Engineer: An aspartate on one of the target's helices meets three nanobody side chains at once. The target is a bacterial histidine phosphatase family protein, and numbering runs sequentially along each chain.

Target: MRSTMAPGGGSHRDACPPRKKRPPPRRRQSVLSVMDLFLIRHGQSQNNALPESQRVEDPGLTEIGHEQAKRLGEWISVLGLTKLVTSPFRRALQTTEPIRRATGLVPEVRTELHEQGGCYRGHTVENTVGRPGLTRAEIEQEFEGFGVADDIDGWWKSKPYEDFATARRRALELLQWTHKQFAETDERVAFVSHGDLMLLFLKHFHAETLDCPCNTSVTTVQIASGGGTQLTDFDRTEHLSPDLVTR

Starting nanobody: QVQLVETGGGLVQAGGSLRLSCAASGRTISSYTMAWFRQAPGTEREFVALINYKGLTLYADSVKGRFVISRDNDKNMAYLQMNSLKSEDTAIYYCGAARNRDLYEARDPDEYAYWGQGTQVTVSS

Analyst: That is Asp196, met by the binder's Tyr53 and Lys54 from CDR2 and Arg101 from CDR3. All structures and binding effects here are a model's estimates, not measurements.

Engineer: What about G55D+Y104S? The binder's Gly55 grazes the target's Glu52, Arg55 and His123, while Tyr104 brushes Val125 and Glu126.

Analyst: Predicted binding is much weaker, and no reliable pose emerges. Aspartate may crowd a spot suited to glycine, though the serine could also contribute.

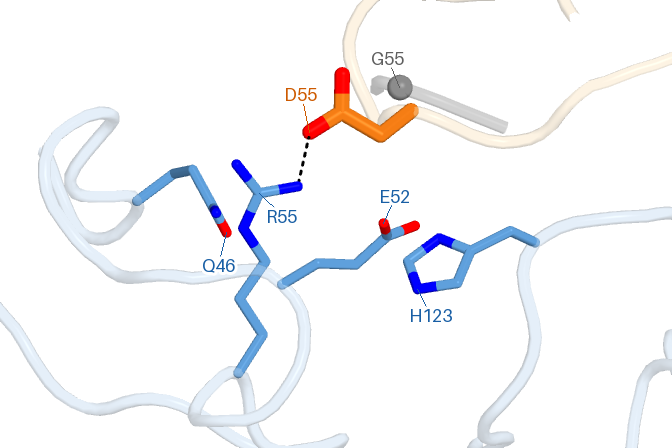
G55D near the target's Glu52, Arg55 and His123, with the old side chain gray, the new one orange and target residues blue. Throughout, dashed lines are the polar contacts of just the one model drawn; the text follows the consensus of the predictions, so the two can differ.

Engineer: And I51F+Y104N? Ile51, in CDR2, only skims the target's Glu52, and Tyr104 is similarly peripheral.

Analyst: This design is expected to be a weaker binder. Neither replacement holds a contact, and Leu58 leaves the target's Val125. The binder's Arg71 also nears the target's Arg55, possibly adding repulsion.

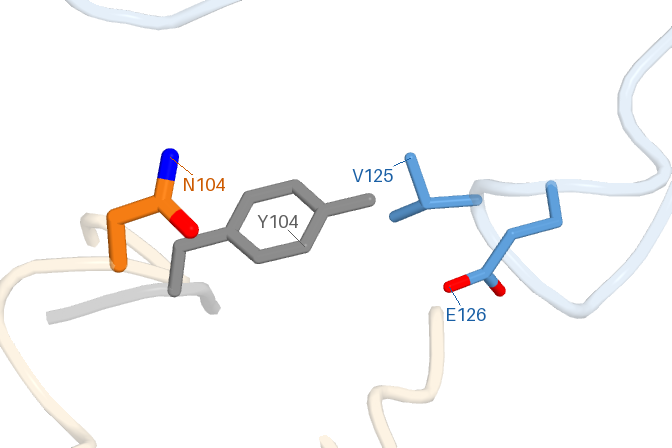
Y104N beside the target's Val125 and Glu126.

Engineer: R99K+Y104R changes two CDR3 residues: Arg99, salt-bridged to the target's Asp211, and that lightly touching tyrosine.

Analyst: Predicted binding is reduced. Lysine keeps the bridge and Arg104 still grazes Val125, so the contacts offer little explanation.

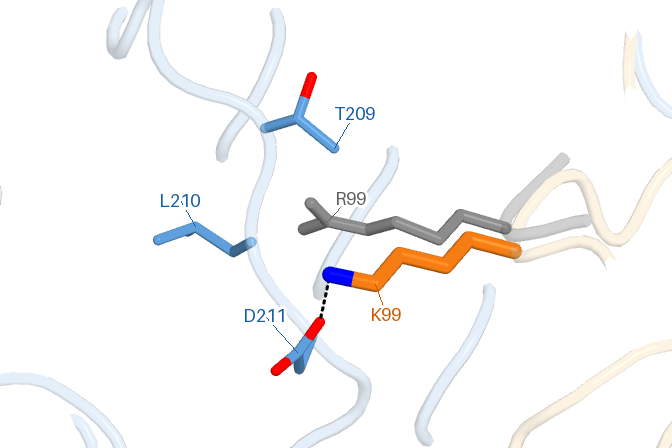
R99K with the target's Thr209, Leu210 and Asp211.

Engineer: What of K54R+T57I in CDR2? Lys54 bridges to Asp196 and hydrogen-bonds to the target's Arg55 and Gln116. Thr57 pairs backbones with His123 and Val125, with further hydrogen bonds to His123 and Thr124.

Analyst: Predicted binding is stronger, making this the current lead. Arg54 keeps lysine's partners, adding packing against Glu115 and a hydrogen bond to Tyr120. Ile57 retains only the backbone pairing. Arginine's broad guanidinium group may suit this polar pocket, but the two mutations share the credit.

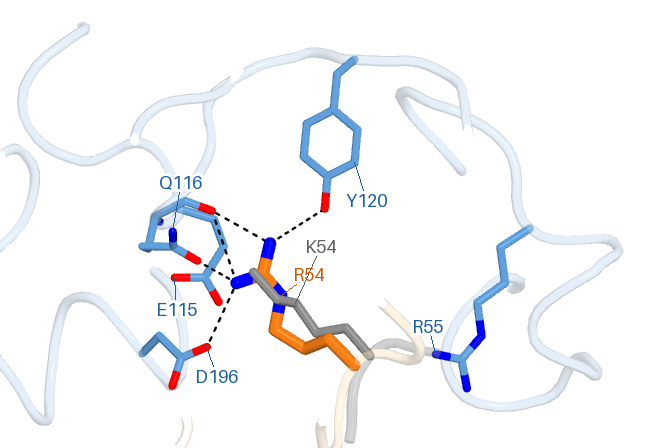
K54R among the target's Arg55, Glu115, Gln116, Tyr120 and Asp196.

Engineer: On that lead, I51A+L58Y? Ile51 now rests against the target's Glu52, and Leu58 against Val125.

Analyst: The pair is predicted to weaken binding. Ala51 loses contact, and Tyr58 lies against Glu126 instead of Val125. Giving up nonpolar packing may be the cost.

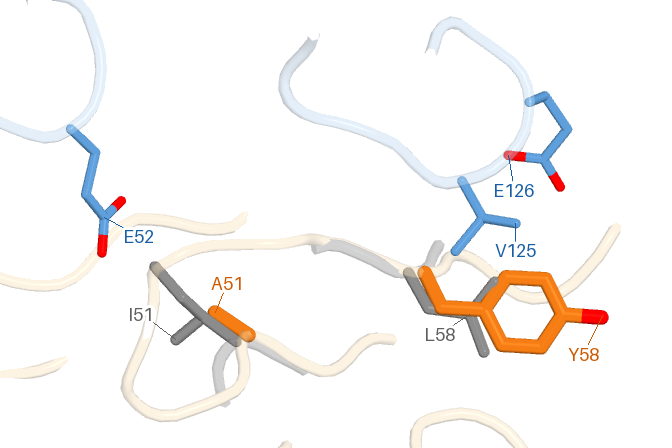
L58Y and I51A with the target's Glu52, Val125 and Glu126.

Engineer: Consider L56W+I57L+D102N. Leu56 nestles among the target's Tyr120, His123, Val125 and Tyr161, Ile57 pairs backbones, and Asp102 in CDR3 leans on Phe164.

Analyst: Predicted binding is greatly reduced. Trp56 touches more residues and Asn102 stays on Phe164, but the backbone pairing disappears, as does the salt bridge from framework Lys64 to the target's Glu126. A bulky ring or altered branching may displace CDR2.

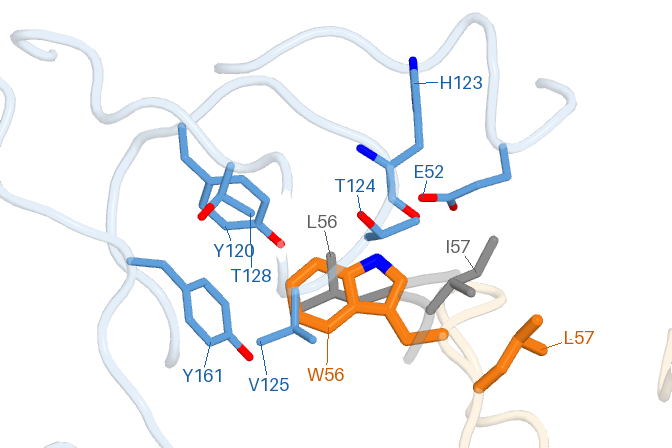
L56W and I57L by the target's Tyr120, His123, Val125 and Tyr161.

Engineer: How about R99V+L103Y? Arg99 bridges to Asp211, and Leu103 in CDR3 touches the target's Val125.

Analyst: Predicted binding is weaker. Tyr103 also reaches Tyr161, but valine cannot form the salt bridge, a loss that may outweigh the added packing.

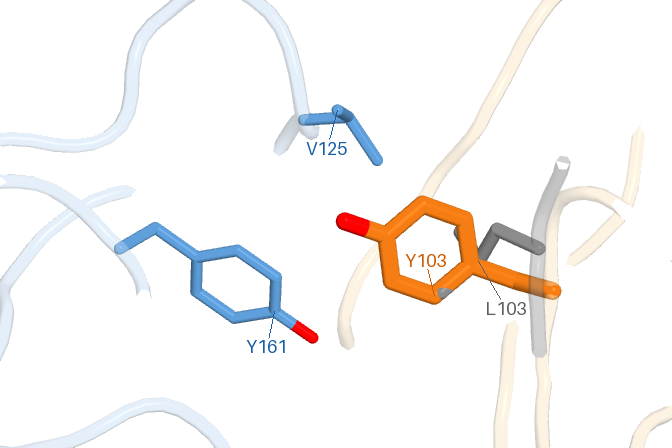
L103Y with the target's Val125 and Tyr161.

Engineer: And N52L+L103P+A113D? Of these, only Leu103 has a steady target contact, with Val125.

Analyst: The combination is predicted to strengthen binding and becomes the current lead. Pro103 touches both Val125 and Phe164, and its ring may stiffen CDR3. Leu52 and Asp113 make no lasting contact, though indirect effects remain possible.

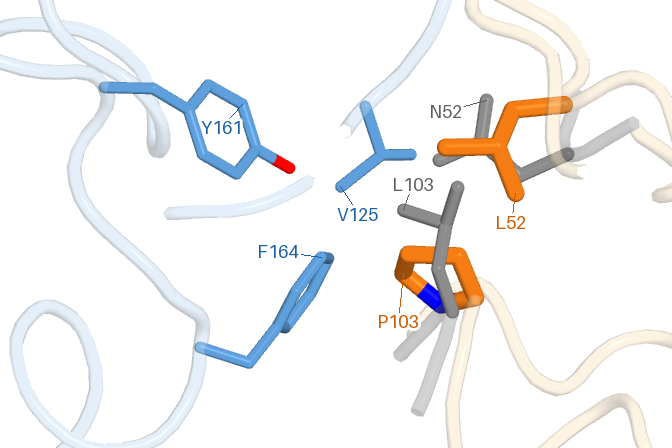
L103P and N52L with the target's Val125, Tyr161 and Phe164.

Engineer: From there, S30G+L56N+R101K? Ser30 in CDR1 grazes the target's Arg247, Leu56 fills its largely aromatic patch, and Arg101 lies against Phe164 while bridging to Asp196.

Analyst: This is expected to be a much weaker binder. Gly30 loses contact, Asn56 trades its packing for a hydrogen bond to Tyr120, and Lys101 keeps only Phe164. Losing both hydrophobic burial and charge pairing probably matters.

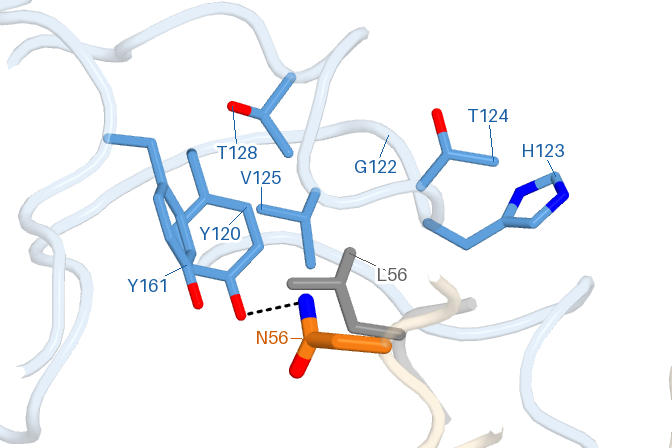
L56N amid the target's Tyr120, His123, Val125 and Tyr161.

Engineer: What about L56N+R99T+R101F? It replaces the same leucine and the CDR3 arginines that bridge to Asp211 and Asp196.

Analyst: Predicted binding is sharply reduced. Asn56 again only bonds to Tyr120, Thr99 touches Thr209, and Phe101 meets Phe164 and Leu199. That nonpolar contact apparently cannot offset losing two salt bridges and the leucine's packing.

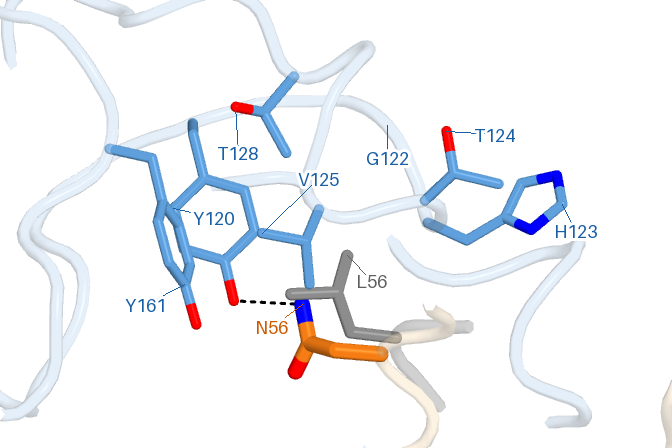
L56N facing the target's Tyr120, Thr124, Val125 and Tyr161.

Engineer: Y53F+L58I+R101K keeps similar chemistry. Tyr53 hydrogen-bonds to Asp196 and touches the target's Cys212, Leu58 meets Val125, and Arg101 engages Phe164 and Asp196.

Analyst: Predicted binding is far weaker. Ile58 keeps Val125, and Lys101 forms the salt bridge this time, though without packing against Asp196. Phe53 loses the hydrogen bond and Cys212. The aspartate seems to need more than a nearby positive charge.

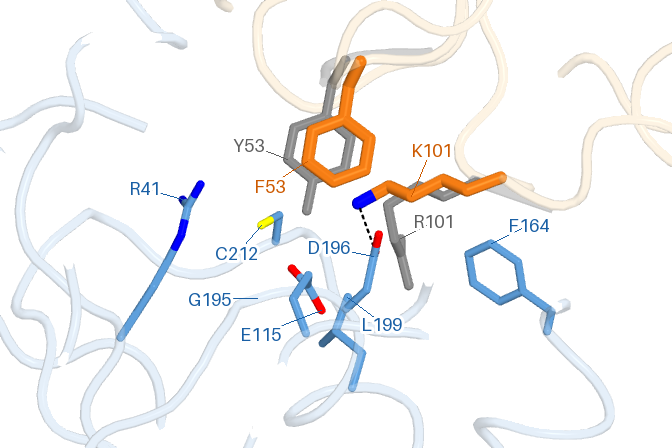
R101K and Y53F around the target's Phe164, Asp196 and Cys212.

Engineer: And Y53W+L56F+Y59F? Tyr53 bonds to Asp196, Leu56 sits in its patch, and Tyr59 in CDR2 rests on the target's Thr124.

Analyst: The design is expected to be a far weaker binder. Trp53 still bonds to Asp196 and adds the target's Arg41 and Gly195, while Phe56 adds Thr128. However, Phe59 only brushes Thr124, and Pro103 leaves Val125. Larger rings may disturb the fit despite touching more.

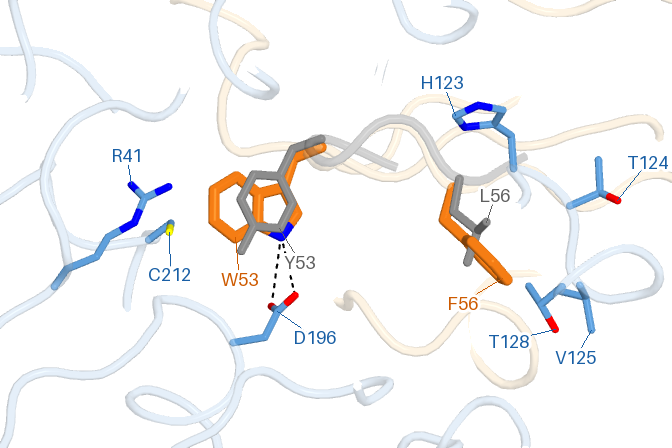
L56F and Y53W with the target's Arg41, Val125, Thr128 and Asp196.

Engineer: What happens with G55N+D102F? Gly55 sits lightly against the target's Glu52, Arg55 and His123, and Asp102 against Phe164.

Analyst: Predicted binding is greatly reduced, with no trustworthy pose. Both designs replacing Gly55 end this way, suggesting a need for glycine's small size or flexibility, although neither isolates it.

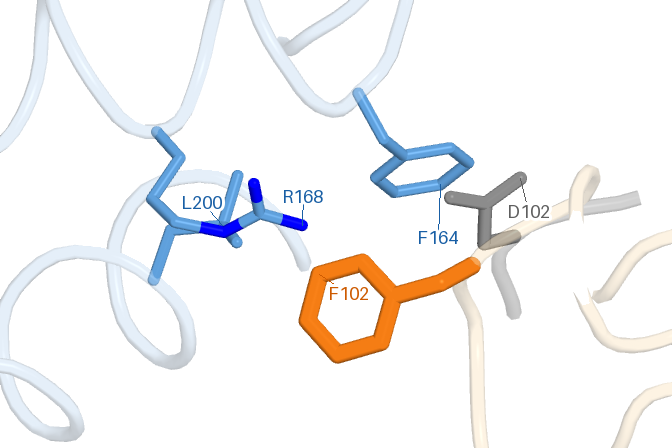
D102F near the target's Phe164, Arg168 and Leu200.

Engineer: And I57T+A106F? Ile57 pairs backbones with the target's His123 and Val125 and now touches Thr124. Ala106 in CDR3 has no steady partner.

Analyst: These are predicted to weaken binding substantially. Thr57 keeps the pairing but loses Thr124, and Phe106 finds no partner. Such modest contact changes leave the drop largely unexplained.

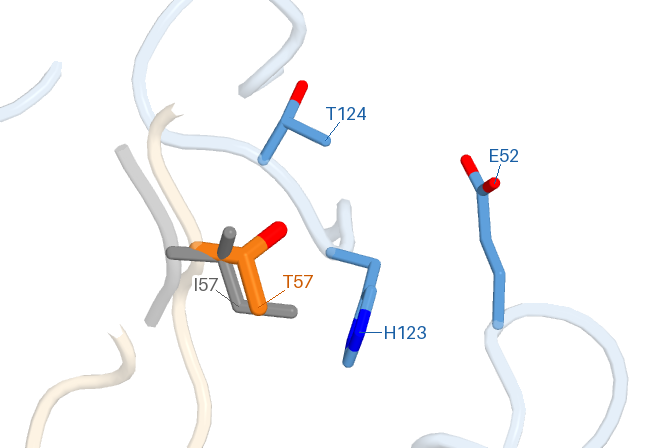
I57T beside the target's Glu52, His123 and Thr124.

Engineer: Which design comes out best?

Analyst: The one carrying N52L+K54R+T57I+L103P+A113D. It has a confidently modelled interface and is expected to be a much stronger binder than the start.

Final nanobody: QVQLVETGGGLVQAGGSLRLSCAASGRTISSYTMAWFRQAPGTEREFVALILYRGLILYADSVKGRFVISRDNDKNMAYLQMNSLKSEDTAIYYCGAARNRDPYEARDPDEYDYWGQGTQVTVSS

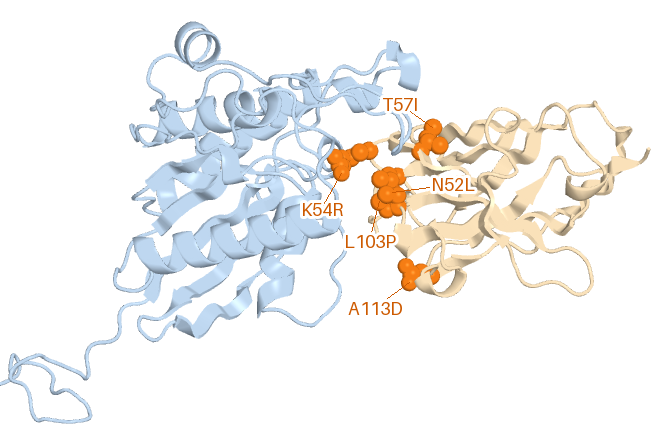
The final complex, with the target pale blue, the binder pale orange and the changed side chains as orange spheres.

Engineer: So what does this target want?

Analyst: The predictions favor surrounding its Asp196 with the binder's Tyr53, Arg54 and Arg101, and pairing its Asp211 with Arg99 and its Glu126 with Lys64. Along the target's His123 to Val125 loop, they favor medium-sized nonpolar side chains, Leu56, Ile57 and Leu58, with the backbone pairing intact and Pro103 spanning Val125 and Phe164. Since mutations come in groups, individual preferences remain inferences. The predictions argue against replacing Gly55 or Tyr104, putting large rings or asparagine at 56, and exchanging the arginines at 99 and 101, even for lysine.